The target is a bacterial ASCH domain-containing protein.

Target sequence (residues written without a prefix): MNIIFKEEALSELYETGKTKDKKYKQICKNKRLVDGYIRAVGIIYDVECTDELKNFSFLHYEKLRHQQKEPLSSVRLVNGLVERLLFKETQDGIEVELIEIDSTHYGNKK

Starting antibody Fv (heavy chain H:, light chain L:, each numbered sequentially): VH: QVQLVQSGAEVKKPGASVKVSCKASGYTLRVSHSHWVRQAPGQGLEWMGYINMNYDFTKYAQNFQDRVTMTRDTSISTAYMELSRLRSDDTAVYYCARAASAQPYGGFGYWGQGTTVTVSS VL: DIVMSQSPSSLSASVGDRVTITCKSSQSIYYKYYKKNGLAWYQQKPGKSPKLLIYWADKLESGVPDRFSGSGSGTDFTLTISSLQPEDFATYYCQQYYRRITFGQGTKLEIK

The predicted pose of the binder on its target:
Amino acid sequence: MNIIFKEEALSELYETGKTKDKKYKQICKNKRLVDGYIRAVGIIYDVECTDELKNFSFLHYEKLRHQQKEPLSSVRLVNGLVERLLFKETQDGIEVELIEIDSTHYGNKK
Amino acid sequence: QVQLVQSGAEVKKPGASVKVSCKASGYTLRVSHSHWVRQAPGQGLEWMGYINMNYDFTKYAQNFQDRVTMTRDTSISTAYMELSRLRSDDTAVYYCARAASAQPYGGFGYWGQGTTVTVSS
Amino acid sequence: DIVMSQSPSSLSASVGDRVTITCKSSQSIYYKYYKKNGLAWYQQKPGKSPKLLIYWADKLESGVPDRFSGSGSGTDFTLTISSLQPEDFATYYCQQYYRRITFGQGTKLEIK
Repeated sequence: MNIIFKEEALSELYETGKTKDKKYKQICKNKRLVDGYIRAVGIIYDVECTDELKNFSFLHYEKLRHQQKEPLSSVRLVNGLVERLLFKETQDGIEVELIEIDSTHYGNKK
Repeated sequence: QVQLVQSGAEVKKPGASVKVSCKASGYTLRVSHSHWVRQAPGQGLEWMGYINMNYDFTKYAQNFQDRVTMTRDTSISTAYMELSRLRSDDTAVYYCARAASAQPYGGFGYWGQGTTVTVSS
Repeated sequence: DIVMSQSPSSLSASVGDRVTITCKSSQSIYYKYYKKNGLAWYQQKPGKSPKLLIYWADKLESGVPDRFSGSGSGTDFTLTISSLQPEDFATYYCQQYYRRITFGQGTKLEIK
């Protein structure tokens, strides 16, 4: 699928494994999280639609429903860790917008 | 800086297979897709497909779907492209290529030197 | 597949000339959210690998001379060389990367 990075930090992290953005300082220190993020983004690039993410059980793909907003979706970066990549599925189902890595397991989504 | 180094030239007979390697050096492990592009003599560029270096996923161009196999060895940062049931019109230079940015499909900033494959009787 | 059609297939020009090469896609390659087109331009000299010149239709790759420029939107794109230099005689390819990858058939730029 086509990927839109909402912020430069997400594209830097995918391309280099590093970013200077303080928001992701702790993630950058954890090789498992960095590797998990790079893998998850690569799979999102490779699949034809978001339903195919269900074929990767370790991603724990979820659609998060909010009655007044477009649905967010998420995948887990590492089994046993709480961090998830949040993304929007854009119109036509062939693009996604990567929003952020959430370390609170949806604690801040409200 | 990033270099993509390919295996040497090959001469094959019709019906054989060829396997071309592409080793990345000086590169951080970040852009995971290794693309393959070929160019027949006097002809344009033709995309063959890619392999995701992180988890053995492949996507092939329709024209090559039943004859191409792409594999990887991440321990030596090497991608492989194998083309089977070779014909004389498979004579071409074969390139590996990678994007320099977050988009894995395009804006290929990194190219291998090319591998000449000649298919003749 | 998105078909990319280049025009002309070959072109003769002199040093100092302004040169334009066009590329047309069979469907829009425009990312509406980021207002960018998934298009790249490459230069290739005989016996050499392609070299990236332009990406996102109009963004110059680092180290490429500013006499090269890209323009266009949606389905119609142009590569311009404002003042042709001796080293610019090569074959030029456009490439879409909106959905999978397809290249134009190439434009050979020759010395007149």

Every structure and binding effect described here is predicted by computation, not measured.

The first candidate is H:S101G, at a CDR-H3 serine that only grazes target E15. Predicted binding is essentially unchanged. Glycine stays just as marginal to E15, so the hydroxyl seems to add little in this setting. The starting design remains the baseline.

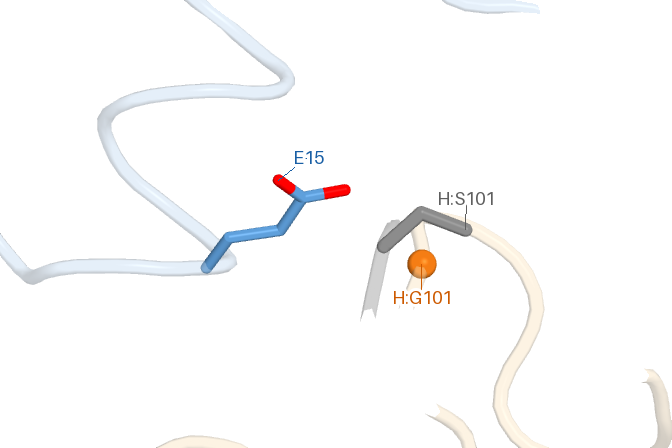
H:S101G beside E15, with the old side chain in gray, the new one in orange and the target in blue. Throughout, dashed lines are the polar contacts of just the one model drawn; a bond that most other predictions lack is treated as absent in the text.

H:R30I+H:S32Y alters CDR-H1, where the arginine rests against T16, G17 and I38 and the serine hydrogen-bonds to Y14. The pair is predicted to be harmless but no help, and is not kept. Isoleucine lies against E15, while tyrosine picks up I38 without the Y14 bond. The new packing may simply offset what is lost.

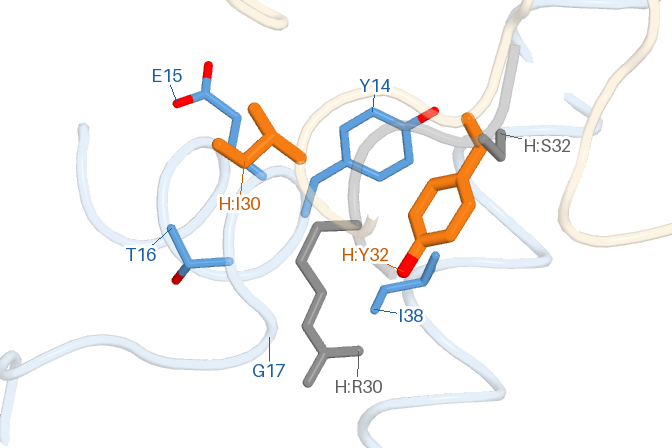
H:R30I+H:S32Y with target Y14, E15, T16, G17 and I38.

H:R30A+H:Y55F replaces the same arginine along with a CDR-H2 tyrosine that touches I43, D46 and F56 and hydrogen-bonds to D46. Modelled binding stays about level, and the baseline stands. Alanine meets E15. Phenylalanine gives up D46 and sits among R39, I43, F56 and F58, while L:Y31 and the L:K32 backbone gain contacts with E95. These gains may compensate for the missing hydroxyl.

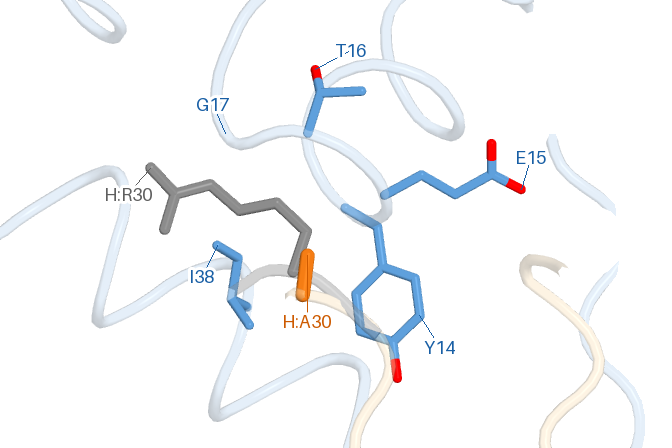
H:R30A with target Y14, E15, T16, G17 and I38.

H:S101T adds a methyl group to the serine at the edge of E15. It is predicted neither to boost nor to diminish binding, and is set aside. Threonine finds no lasting partner, although L:Y31 gains a hydrogen bond to N2. As with glycine, the choice of small residue here appears to matter little.

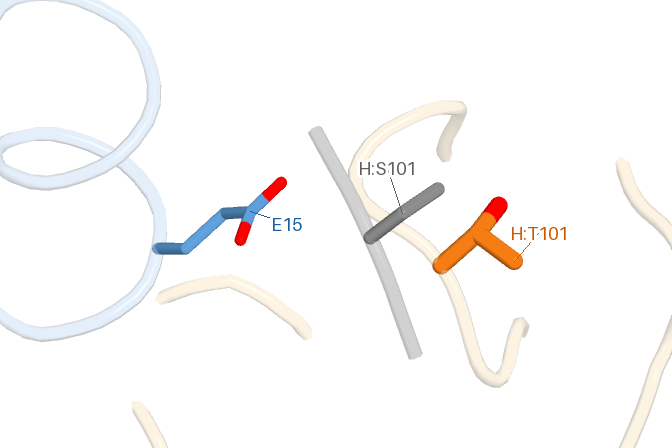
H:S101T near target E15.

In CDR-L1, L:K32Q removes the charge from a lysine that just brushes Q91. The computed effect on binding is negligible, so lysine stays. Glutamine makes only glancing contact with E95, and probably neither side chain is engaged enough in these poses to make a difference.

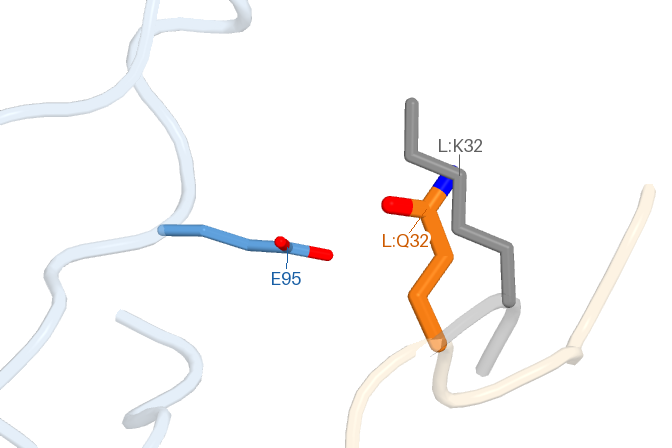
L:K32Q near target E95, with the old binder overlaid on the new pose.

H:F57V+L:R99N changes a CDR-H2 phenylalanine lying against D46 and a CDR-L3 arginine that scarcely reaches E48. This candidate is predicted to diminish binding and is dropped. The complex cannot be modelled reliably, so its new contacts are unknown. Losing either the ring or the positive charge near these acidic residues could be responsible, and the pair alone cannot distinguish them.

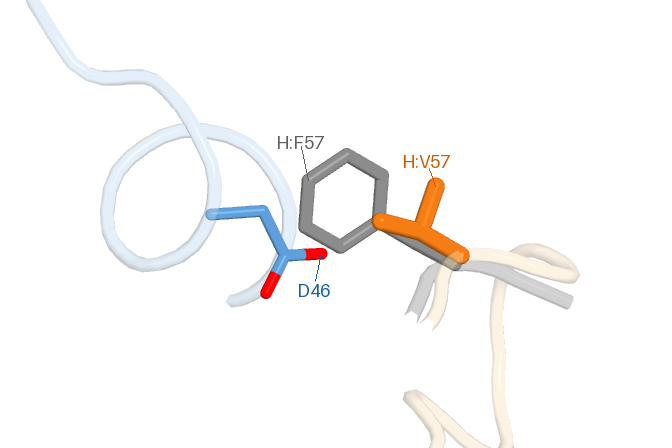
H:F57V beside target D46.

H:V31H puts histidine in place of a CDR-H1 valine that leans on E15. The replacement is predicted to be harmless, with no gain to carry forward. Histidine holds no stable contact with the target, which suggests that the valine's contact is dispensable.

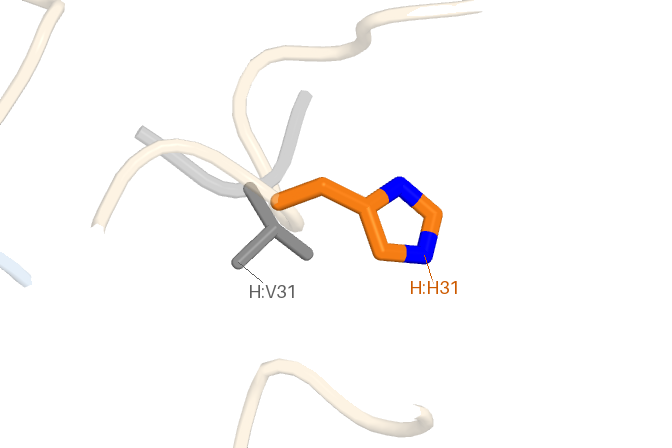
H:V31H with the old binder overlaid on the new pose and no target residue near enough to draw.

L:Y33H exchanges one ring for another where CDR-L1 rests on I4. Binding is predicted to stay much the same, and the baseline keeps its tyrosine. Histidine preserves the I4 contact and adds a hydrogen bond to E95. The smaller ring seems adequate, while the new bond may only repay the cost of taking water away from its partners.

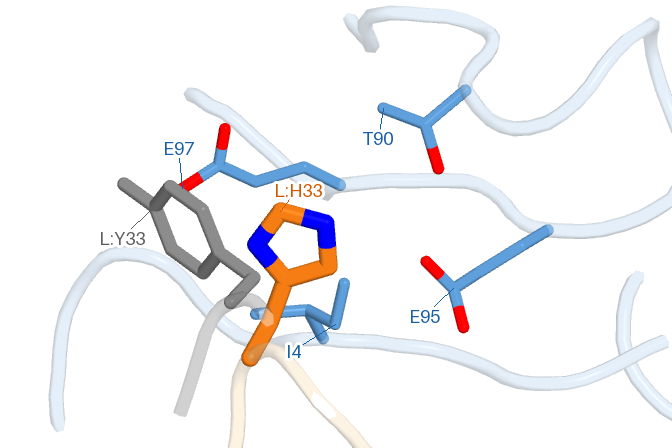
L:Y33H with target I4, T90, E95 and E97.

The next candidate is H:F57V alone, shortening the side chain that covers D46. It is predicted to be very harmful and is rejected. Again no dependable pose emerges, but this replacement is evidently enough to cause the loss. A small branched side chain probably cannot supply the broad surface that the ring lays over this patch. Why the earlier pairing with L:R99N fares less badly is unexplained.

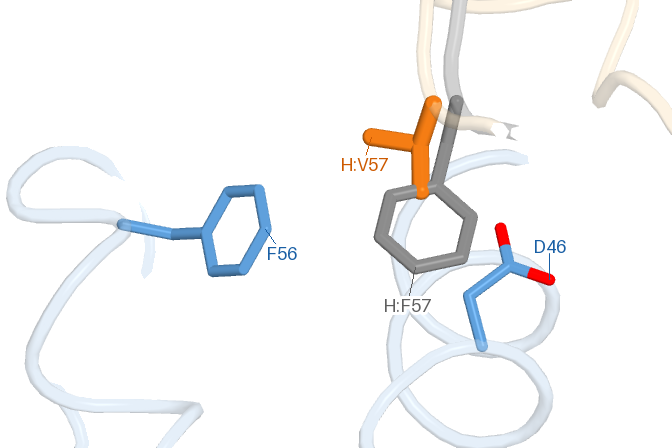
H:F57V with target D46 and F56.

H:N54D+H:A102R spans CDR-H2 and CDR-H3. The asparagine skims I38 and R39, while the alanine touches F5 and E15 and hydrogen-bonds through its backbone to E15 and Y45. Together the replacements are predicted to boost binding, and this candidate becomes the baseline. Aspartate only grazes I38. Arginine lies against Y14 and I38, its backbone bonding to Y14 and E15, and neighboring H:Q103 gains contact with Y14. The long side chain plausibly covers more of the helical surface, though neither replacement is tested alone.

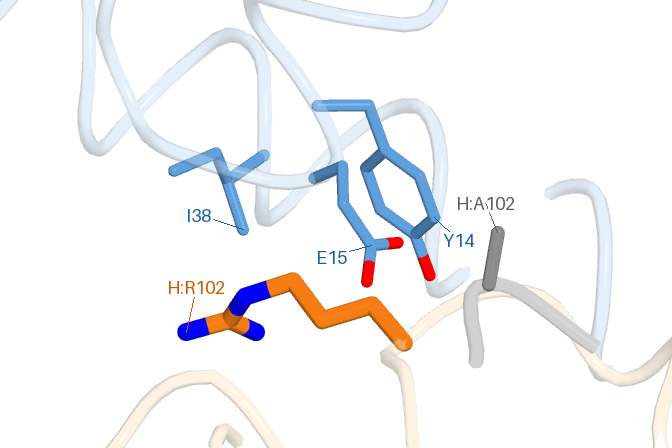
H:A102R with target Y14, E15 and I38, the old binder overlaid on the new pose.

H:Y105W enlarges a CDR-H3 ring that, in this baseline, hardly touches Y45. No appreciable change in binding is predicted, and the replacement is not adopted. Tryptophan reaches M1, N2 and Y45, but H:Y55 loses F56, H:R102 loses I38 and H:Q103 loses Y14. The larger ring seems to redistribute contact without improving the overall fit.

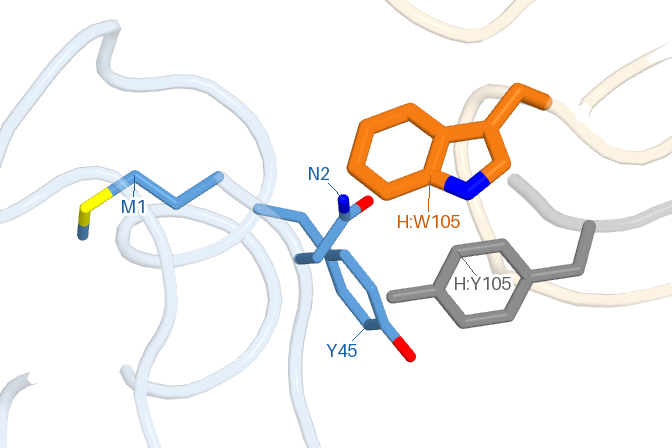
H:Y105W with target M1, N2 and Y45, the old binder overlaid on the new pose.

H:Y50H replaces a CDR-H2 tyrosine that both presses against D46 and hydrogen-bonds to it. Predicted binding is on a par with the baseline, which is retained. Histidine keeps the bond but not the packing, and the pose shifts. H:H33 now lies against D46, H:R102 meets F5, and H:R30 forms a backbone-to-backbone bond with E15. In exchange, H:R102 loses I38 and its bond to Y14, and H:Q103 leaves Y14. Preserving the bond to D46 may be why the swap is tolerated.

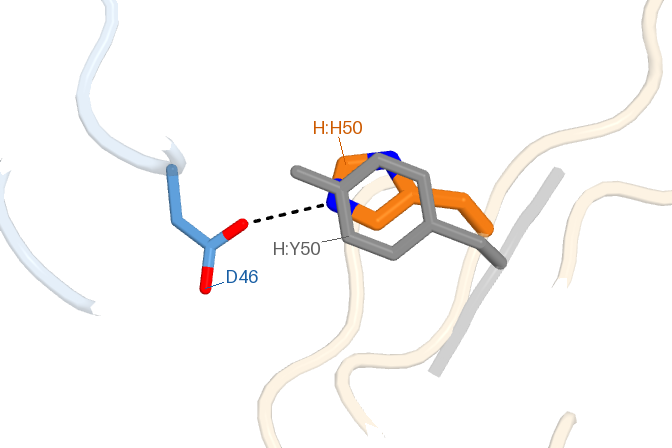
H:Y50H beside target D46.

H:H33R changes the CDR-H1 histidine that hydrogen-bonds to D46. The replacement is predicted to be helpful and joins the baseline. Arginine forms a salt bridge with D46 and a hydrogen bond to the G42 backbone, while H:Y55 trades F56 for R39. Unlike histidine, arginine is reliably positive at neutral pH, which likely makes it a better partner for a carboxylate so closely surrounded by the antibody.

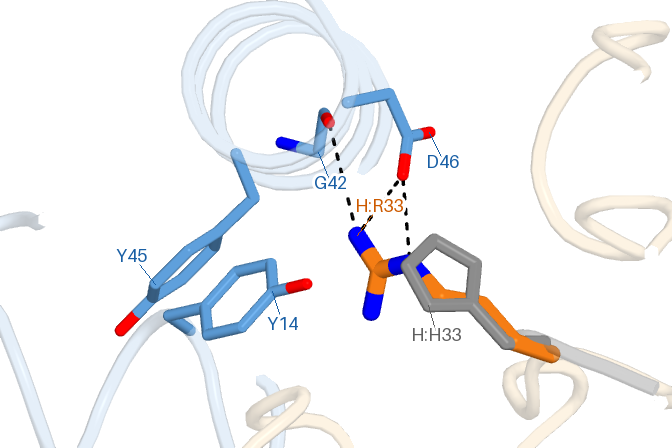
H:H33R with target Y14, G42, Y45 and D46.

H:Y105R revisits the CDR-H3 tyrosine, which now rests on Y45 and hydrogen-bonds to the I3 backbone. Arginine is predicted to boost binding here, and is carried forward. It hydrogen-bonds to S11, and the loop's other contacts change with it: H:S101 bonds to E15, and H:Q103 touches F5 and bonds to the S11 backbone. Bonds from H:R102 to Y14 and from L:Y34 to I3 disappear. A flexible donor may let the loop settle against S11 and E15 in a way that neither tyrosine nor tryptophan does.

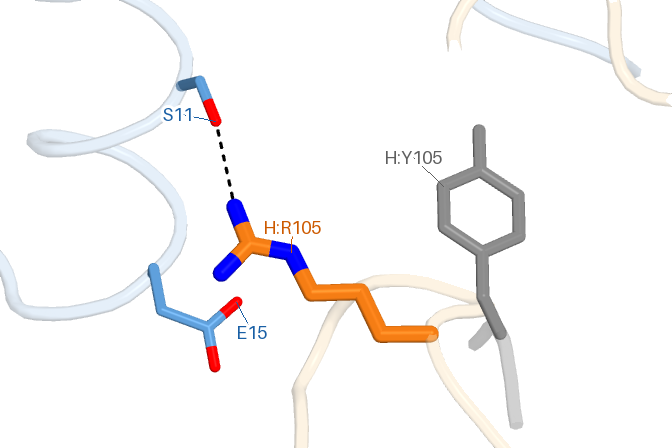
H:Y105R with target S11 and E15, the old binder overlaid on the new pose.

L:Y33L substitutes an aliphatic side chain for the CDR-L1 ring, which now covers both I4 and F5. The change is predicted to be harmful, so tyrosine remains. Leucine touches I4, T90, E95 and V96 and bonds through its backbone to E95, but leaves F5. H:R102 gains a bond to the Y14 backbone and H:Q103 engages Y45. However, H:Q103 and H:R105 lose bonds to S11, and L:K32 loses a salt bridge with E95. Since histidine is tolerated in an earlier baseline, a flat ring here may help position the neighboring loops, a role that leucine's extra contacts do not fill.

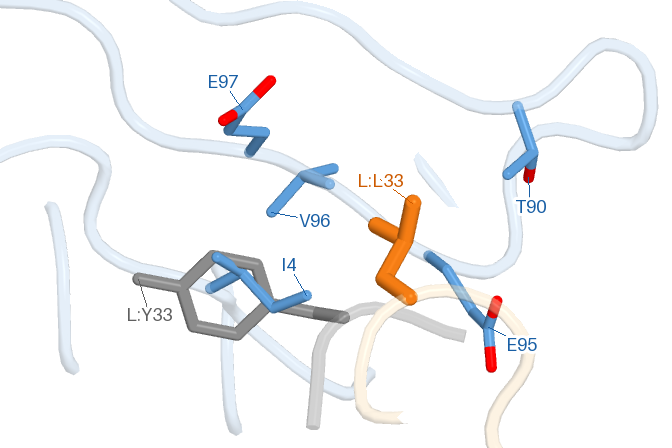
L:Y33L with target I4, T90, E95 and V96, the old binder overlaid on the new pose.

The best design overall carries H:H33R+H:N54D+H:A102R+H:Y105R. This combination is predicted to boost binding greatly over the start, and its interface is modelled with confidence.

Final sequence: VH: QVQLVQSGAEVKKPGASVKVSCKASGYTLRVSRSHWVRQAPGQGLEWMGYINMDYDFTKYAQNFQDRVTMTRDTSISTAYMELSRLRSDDTAVYYCARAASRQPRGGFGYWGQGTTVTVSS VL: DIVMSQSPSSLSASVGDRVTITCKSSQSIYYKYYKKNGLAWYQQKPGKSPKLLIYWADKLESGVPDRFSGSGSGTDFTLTISSLQPEDFATYYCQQYYRRITFGQGTKLEIK

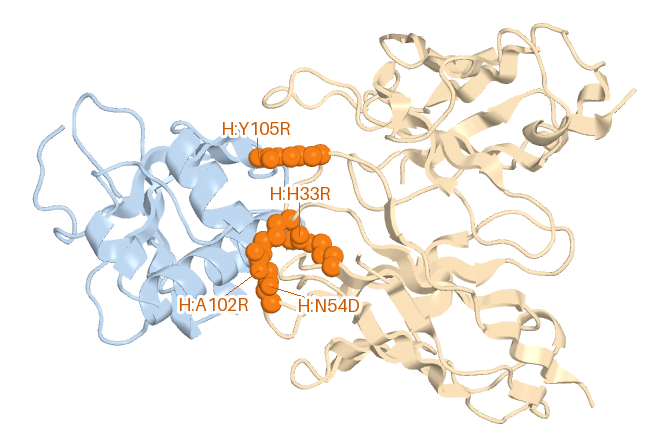
The final complex, with the target in pale blue, the binder in pale orange and side chains that differ from the start as orange spheres.

The predictions favor a binder that surrounds target D46 with positive charge, hydrogen-bond donors and rings. H:R33 supplies the salt bridge and, in the final model, also bonds to Y14. H:Y50, H:N52 and H:Y55 hydrogen-bond to D46, and H:F57 covers both D46 and F56. Basic side chains also suit nearby E48, which pairs with H:K59, L:R99 and L:R100.

Along the helix bearing S11, Y14 and E15, the models prefer long polar side chains in CDR-H3. H:R102, introduced together with H:D54, spans Y14 and I38, while H:Q103 and H:R105 bond to S11. At the strand bearing I4 and F5, they favor a ring such as L:Y33.

The replacements to avoid are aliphatic ones at two aromatic positions: valine for H:F57 above all, and leucine for L:Y33. The changes tried at H:R30, H:V31, H:S32 and H:S101 bring no predicted benefit, and extra contacts at one residue appear to be worth little when they cost contacts elsewhere.